# Shaping a Minibinder for a Blastococcus STAS Domain

The target is a STAS domain-containing protein from Blastococcus.

Target sequence: MPGADATALSVEVRRDGDRPVVAASGELDVLGRELLDAVLSHVRETHSGVVAVDLSGVSFVDSHGLAPALGADVVLVAASPPVCRLLRLMGLPVPAMR

Starting binder, 87 residues: PPRRVRVTLADGTEIVVDLDDARPIEVDGEPAGEVPVEVNGRPFLFLYMYNPDDPDPAKDLETVLYNPDGSLDLDDEETVTGRVRPV

Backbone model:
């Protein structure tokens, strides 16, 4: 049996200029949300501005997993097709292309 | 045969939704489905879209629960849908 059930969320922090970007890939579900919340909380401890979130690598998402990316101090800068569909279902703006 | 999915809400509650009961709707011009459901005796509207590239769309749904008045509470654990699985 391959390890970590290929469903696990991976979260990376990178910089775009002075702005941190929290990039997630994989499945953004109950477990993924816990990780994304933790990373965003950690980044917010050292950054006073808006934190960018990049969900372009997300292959599965539900409304529970998406909630951290909808926070007031977060800007969603990219989204995969499943994230875009969920945003539309929820009546929320889909991130603009660059 | 009916297409049924098991939906786990953020508070751990599970409901079963029969997608064969869905009313077809459009959201931003995209096809979607709407199913009246109850959670702990309270009525909601279960809305869903599927990933068109998924060979088994019942396994990969984007979902949300709306109150009957059309409002949406993202932080109320009873109304935040999580994982969806085929039954």
């Amino acid at each position: 049996m391959p390890g970590a059930d290929a469903t696990a969320l991976s979260v990376e922090v990178r910089r775009d200029g002075d702005r941190p970007v929290v990039a997630a890939s994989g499945e953004l579900d109950v477990l993924g949300r816990e990780l994304l919340d933790a990373v965003l909380s950690h980044v917010r401890e050292t950054h006073s501005g808006v934190v960018a979130v990049d969900l372009s690598g997300v292959s599965f998402v539900d409304s529970h997993g998406l909630a951290p990316a909808l926070g007031a101090d977060v800007v969603l800068v990219a989204a995969s097709p499943p994230v875009c569909r969920l945003l539309r279902l929820m009546g929320l703006p889909v991130p603009a292309m660059r | 045969p009916p297409r049924r999915v098991r939906v786990t809400l953020a508070d751990g509650t599970e409901i079963v939704v029969d997608l064969d009961d869905a009313r077809p709707i459009e959201v931003d011009g995209e096809p979607a489905g709407e199913v009246p459901v109850e959670v702990n005796g309270r009525p909601f509207l279960f809305l869903y879209m599927y990933n068109p590239d998924d060979p088994d769309p019942a396994k990969d749904l984007e979902t949300v629960l709306y109150n009957p008045d059309g409002s949406l509470d993202l932080d109320d654990e009873e109304t935040v849908t999580g994982r969806v699985r085929p039954v």

The structures here are computed rather than measured, so every effect on binding is a prediction.

## The binder's sheet and the target's Arg85 and Leu89

The first design swaps the binder's Asn51 to Glu and Glu62 to Trp. This variant is predicted to bind far less avidly than the running best, which for now is the starting binder. Originally, Asn51 rests against the target's Arg85 from a loop. Glu62, on strand 6, lies against the target's helical Pro82, Arg85 and Leu86 and forms a salt bridge with the arginine. The variant has no reliable bound pose. Tryptophan may be too bulky here, and it cannot keep the salt bridge, but the two swaps cannot be judged separately.

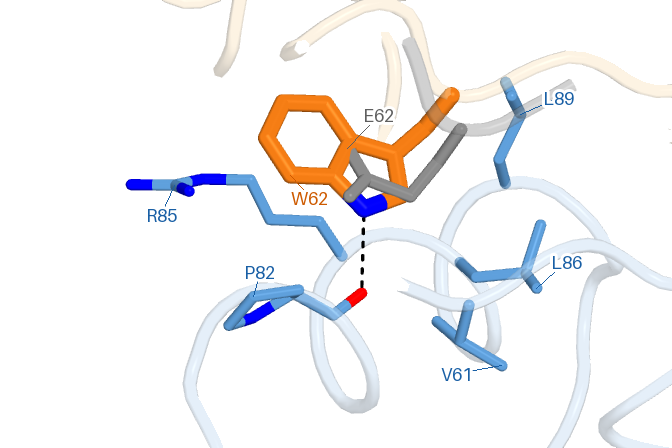
Binder Glu62 to Trp, with the old side chain in gray, the new one in orange, and the target's Val61, Pro82, Arg85, Leu86 and Leu89 in blue. Only one of the repeated predictions is pictured each time, with dashes for its possible hydrogen bonds; the text follows the consensus of the predictions, so the two can differ.

If you swap the binder's Val27 to Ile and Val64 to Tyr, predicted binding falls sharply. Both valines touch the target's Leu89: Val64 from strand 6, and Val27 from strand 3, where it also meets the target's Arg88. With both enlarged, the binder finds no convincing placement. Crowding around the leucine is plausible, although either swap could be responsible.

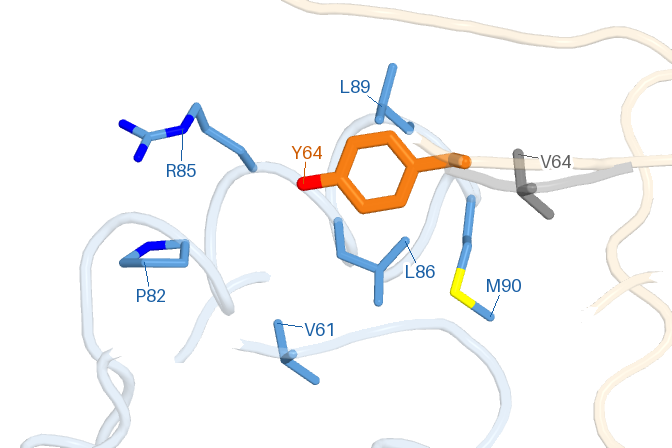
Binder Val64 to Tyr, with the target's Val61, Pro82, Arg85, Leu86, Leu89 and Met90.

When the binder's Glu62 to Phe is applied alone, its hold on the target is expected to weaken. The ring still lies against the target's Pro82, Arg85 and Leu86, but the salt bridge is gone. New salt bridges elsewhere, from binder Asp28 to target Arg88 and from binder Asp53 to target Arg85, do not make up the difference. Position 62 appears to need a polar tip as well as a surface for packing.

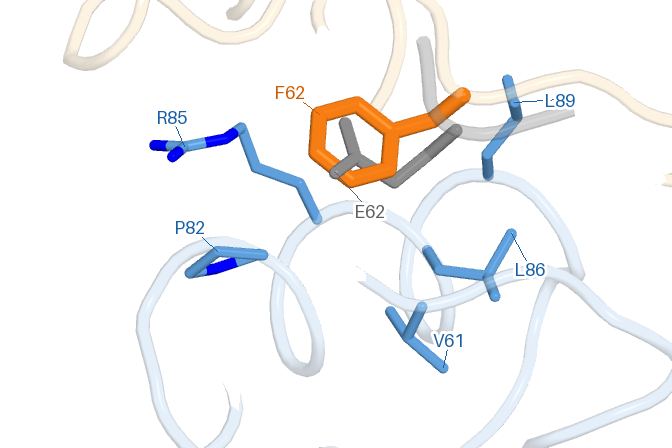
Binder Glu62 to Phe, with the target's Val61, Pro82, Arg85, Leu86 and Leu89.

The binder's Tyr48 to Glu variant is predicted to bind much less avidly than the running best. Tyr48, on strand 5, only grazes the target's Leu89, yet replacing it leaves no dependable pose. So slight a contact does not explain the loss. The aromatic ring may support the binder's own fold in a way that a charged side chain cannot.

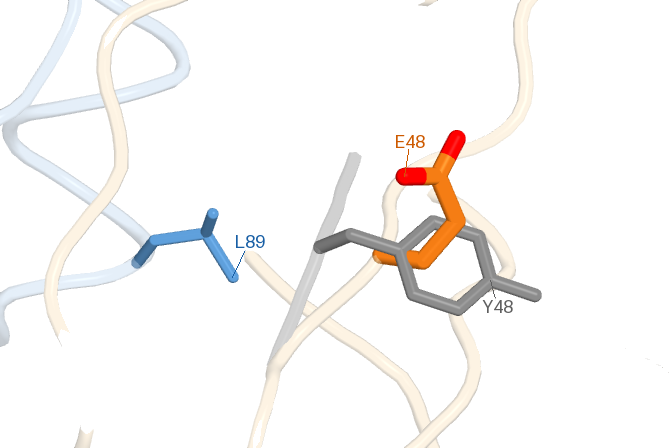
Binder Tyr48 to Glu, overlaid on the earlier design's pose, with the target's Leu89.

If you swap the binder's Val64 to Ala, modeled binding drops steeply. Valine's branched side chain sits against the target's Leu89, while the alanine design cannot be placed on the target with confidence. Trimming it probably removes nonpolar packing, and alanine is also less suited to a strand. This single swap shows how much the modeled complex depends on position 64.

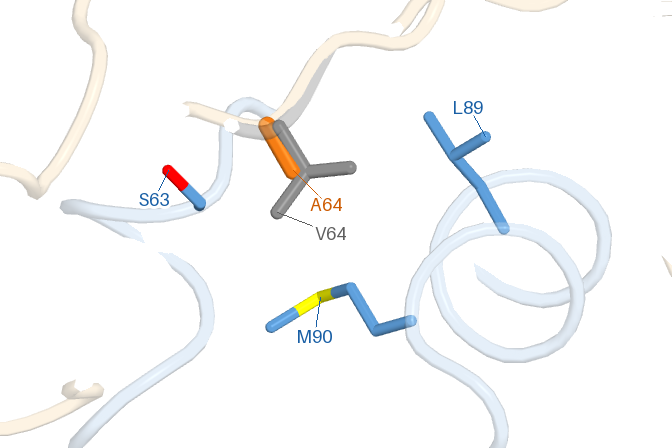
Binder Val64 to Ala, with the target's Ser63, Leu89 and Met90.

When the binder's Asn51 to Leu and Glu62 to Asn are applied together, predicted binding weakens. Leu51 only brushes the target's Arg85, which Asn51 packs against. Asn62 hydrogen-bonds to that arginine and to the backbone of the target's Pro82, but it loses the glutamate's salt bridge and packing. A shorter polar side chain may cover too little of the helix, though the loop swap could also contribute.

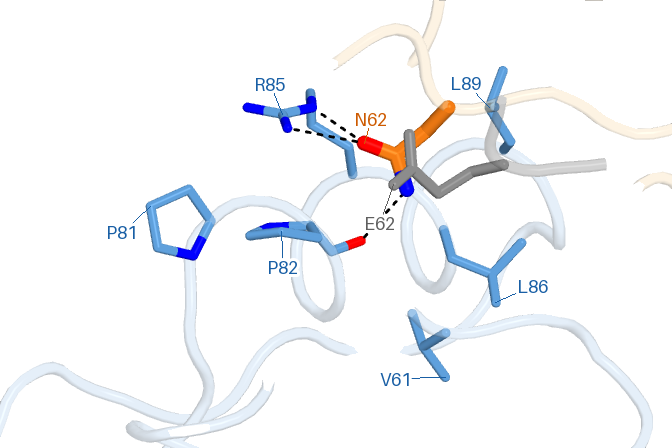
Binder Glu62 to Asn, with the target's Val61, Pro81, Pro82, Arg85, Leu86 and Leu89.

The design with binder Leu47 to Asn and Val64 to Lys is expected to bind far less avidly than the running best. Leu47, on strand 5, lightly touches the target's Leu89, and Val64 packs against it. No credible pose survives the swaps. Burying a lysine beside a leucine would be costly, although Asn47 may share the blame. Like the tyrosine and alanine designs, this one is consistent with a need for a medium-sized nonpolar residue at 64.

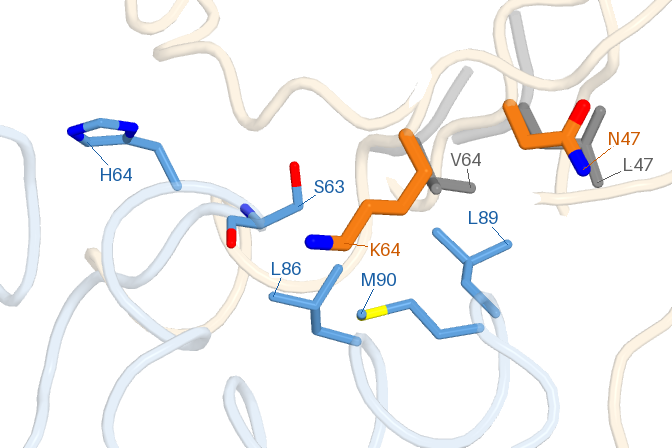
Binder Val64 to Lys and Leu47 to Asn, overlaid on the earlier design's pose, with the target's Ser63, His64, Leu86, Leu89 and Met90.

## The binder's loops and strand 6

If you swap the binder's Tyr48 to Glu and Leu74 to Glu, predicted binding goes down a long way. Tyr48 skims the target's Leu89, and Leu74 reaches from a loop to the target's Met90. The variant has no trustworthy pose. Since the swap at 48 has that effect by itself, this design says little about position 74.

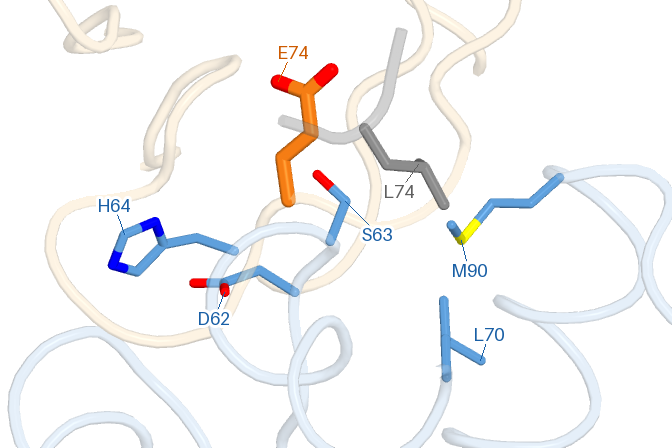
Binder Leu74 to Glu, overlaid on the earlier design's pose, with the target's Asp62, Ser63, His64, Leu70 and Met90.

When the binder's Lys59 to Trp is combined with Leu74 to Glu, binding is expected to weaken greatly. Lys59 is a loop residue in glancing contact with the target's Phe60, and Leu74 covers part of the target's Met90. Again, no pose is well supported. A carboxylate is a poor partner for nonpolar methionine, which makes Glu74 a reasonable suspect, but the tryptophan cannot be ruled out.

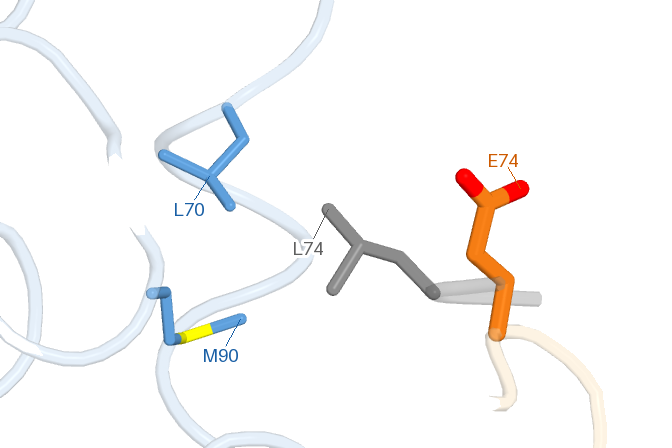
Binder Leu74 to Glu, with the target's Leu70 and Met90.

The binder's Leu61 to Ile variant is predicted to bind more avidly than the running best. Neither side chain makes lasting contact with the target, so the contacts do not explain the gain. Isoleucine branches close to the backbone and generally favors strands, so it might steady strand 6, which carries the binder's Glu62 and Val64. This design becomes the running best.

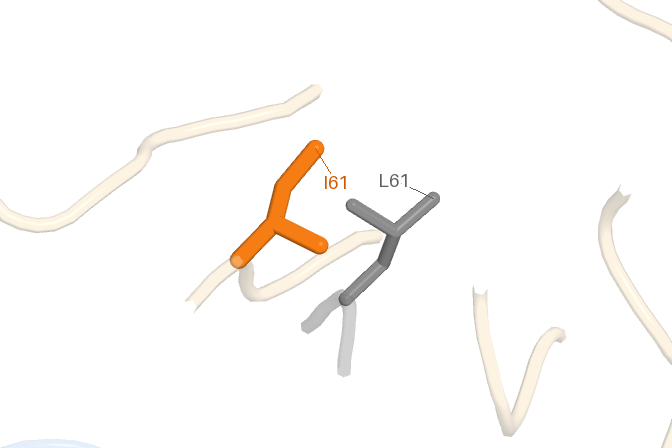
Binder Leu61 to Ile, with no target residue near enough to be drawn.

If you now swap the binder's Asp54 to Glu and Glu62 to Gln, predicted binding goes up. Loop position 54 has no persistent target contact before or after. Gln62 keeps the packing against the target's Pro82, Arg85 and Leu86 and exchanges the salt bridge to Arg85 for a hydrogen bond. Glutamine has glutamate's reach and a polar tip, a combination that the other replacements at 62 lack. A charge therefore seems dispensable here, although the gain cannot be assigned to either swap. Both join Ile61 in the running best.

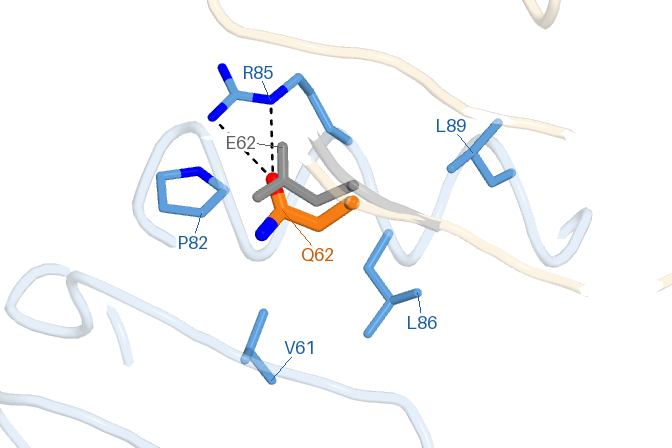
Binder Glu62 to Gln, with the target's Val61, Pro82, Arg85, Leu86 and Leu89.

## Around the target's Arg85 and Arg88

When the binder's Glu30 to Leu and Asn51 to Gln are applied, the interaction is expected to weaken. In the running best, Glu30 on strand 4 lies against the target's Arg88, which Leu30 hardly reaches. Position 51 only grazes the target's Arg85 with either amide. Elsewhere, binder Asp60 loses its salt bridge to Arg85, and binder Gln62 loses both its hydrogen bond to that arginine and its packing on the target's Pro82. The cost may thus come partly from disturbing neighboring contacts.

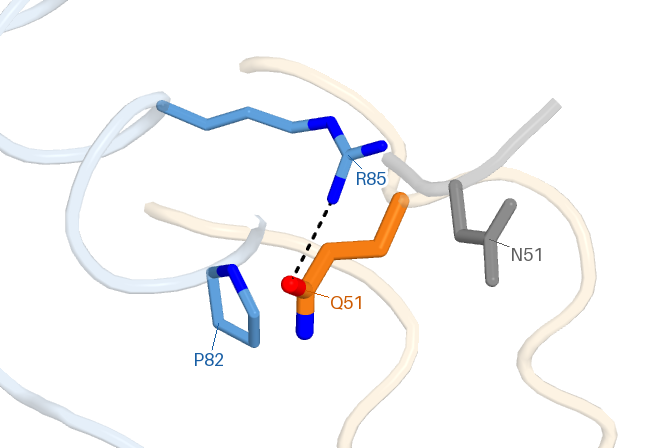
Binder Asn51 to Gln, with the target's Pro82 and Arg85.

The design with binder Met49 to Leu and Gln62 to Val is predicted to bind far less avidly than the running best. On strand 5, Leu49 preserves methionine's contacts with the target's Arg85 and Leu89. Val62 still touches the target's Arg85 and Leu86, but gives up Pro82 and the hydrogen bond. Binder Glu30 also loses its packing on target Arg88, while binder Ala10 and Leu47 settle against target His64 and Leu89, respectively. The result fits a need for length and polarity at 62, though an effect of Leu49 remains possible.

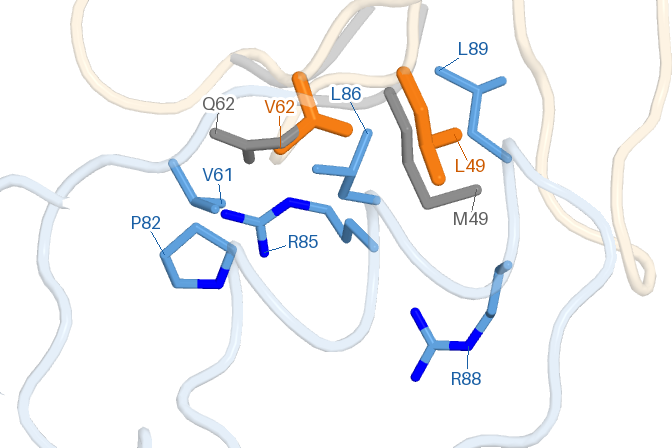
Binder Gln62 to Val and Met49 to Leu, with the target's Val61, Pro82, Arg85, Leu86, Arg88 and Leu89.

If you swap the binder's Ala32 to Tyr and Tyr50 to Trp, computed binding falls heavily. Ala32 on strand 4 just reaches the target's Leu89, and Tyr50 on strand 5 just reaches its Arg85. With the larger rings, the complex has no reliable arrangement. Either ring might crowd the interface or the binder's own fold, since a light contact does not guarantee spare room.

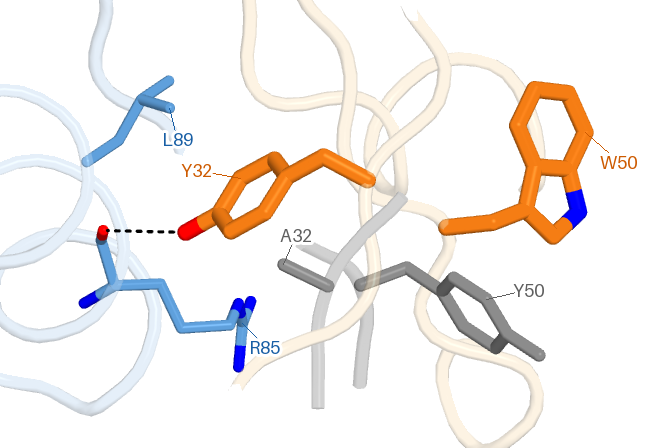
Binder Ala32 to Tyr and Tyr50 to Trp, with the target's Arg85 and Leu89.

When the binder's Glu30 to Met is applied, predicted binding persists about unchanged. Methionine lies along the target's Arg88 much as glutamate does. This suggests that a long, flexible side chain can serve here without a charge, whereas the shorter, branched leucine makes little contact. The running best keeps Glu30.

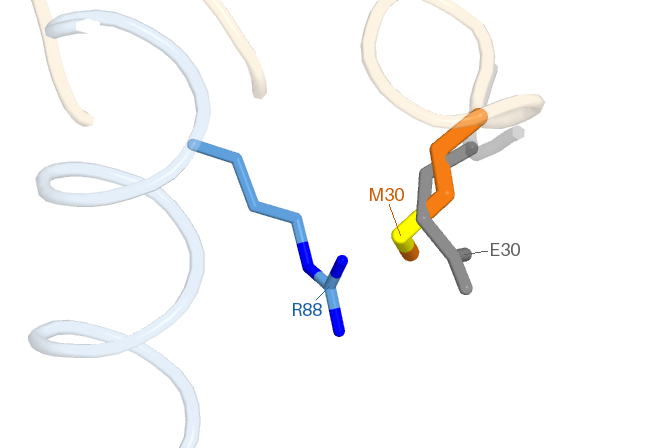
Binder Glu30 to Met, with the target's Arg88.

The design with binder Leu47 to His and Asp60 to Asn is predicted to bind more avidly than the running best. His47 packs against the target's Leu89, which Leu47 only brushes. In the loop, Asn60 gives up the aspartate's salt bridge to the target's Arg85 and makes no sustained contact. Binder Lys59 now lies against target Glu27 and forms a salt bridge with it, and binder Asn51 packs against Arg85. Meanwhile, binder Glu30 and Gln62 lose their packing on the target's Arg88 and Arg85, respectively. The histidine's flat ring, a rearranged loop or both may account for the gain. The two swaps are kept.

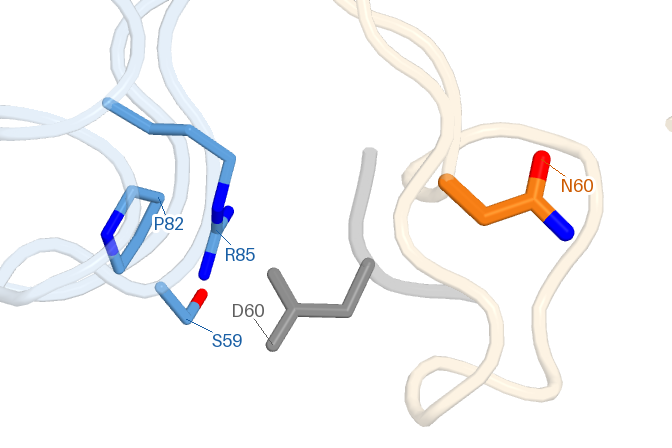
Binder Asp60 to Asn, with the target's Ser59, Pro82 and Arg85.

## The whole interface

That design is the best overall. It carries Leu47 to His, Asp54 to Glu, Asp60 to Asn, Leu61 to Ile and Glu62 to Gln. Its interface is modeled with confidence, and it is predicted to bind far better than the starting binder.

Final binder: PPRRVRVTLADGTEIVVDLDDARPIEVDGEPAGEVPVEVNGRPFLFHYMYNPDEPDPAKNIQTVLYNPDGSLDLDDEETVTGRVRPV

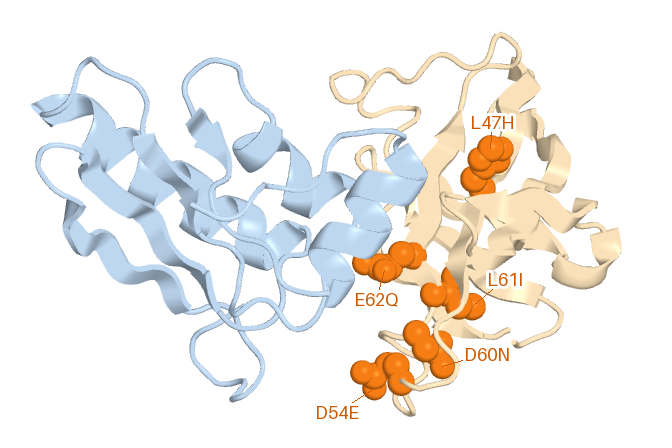
The final complex, with the target in pale blue, the binder in pale orange, and side chains that differ from the start as orange spheres.

The predictions favor a close, largely nonpolar fit around the target's Leu89 and Met90. Binder Val27, His47, Met49 and Val64 surround the leucine, while Val64, Tyr66, Leu72 and Leu74 cover the methionine. Tyr66 also hydrogen-bonds to the backbone of both. Position 64 appears to need valine's moderate size and nonpolar character.

At binder position 62, the predictions favor a long side chain with a polar tip. The final glutamine packs on the target's Leu86 and hydrogen-bonds to the backbone of its Val61 and Pro82. The target's arginines seem content with packing partners: binder Met49 and Asn51 for Arg85, and Val27 and Asp28 for Arg88.

Charge pairing lies at the target's acidic loop, where binder Lys59 meets Glu27 and binder Arg83 meets Glu27 and Asp29. Both also rest on the target's Phe60. Nearby, binder Ala10 and Val80 touch the target's His64, while the backbones of binder Thr63, Thr81 and Arg83 hydrogen-bond to the target's Asp62 to His64 stretch.

In the binder, the predictions favor keeping Tyr48 and Ile61 despite their scant contact with the target. They argue against shrinking Val64 or placing short or nonpolar side chains at 62. Less certainly, because the evidence comes from paired swaps, they also argue against charges at 64 or 74 and larger rings at 32, 50 or 64.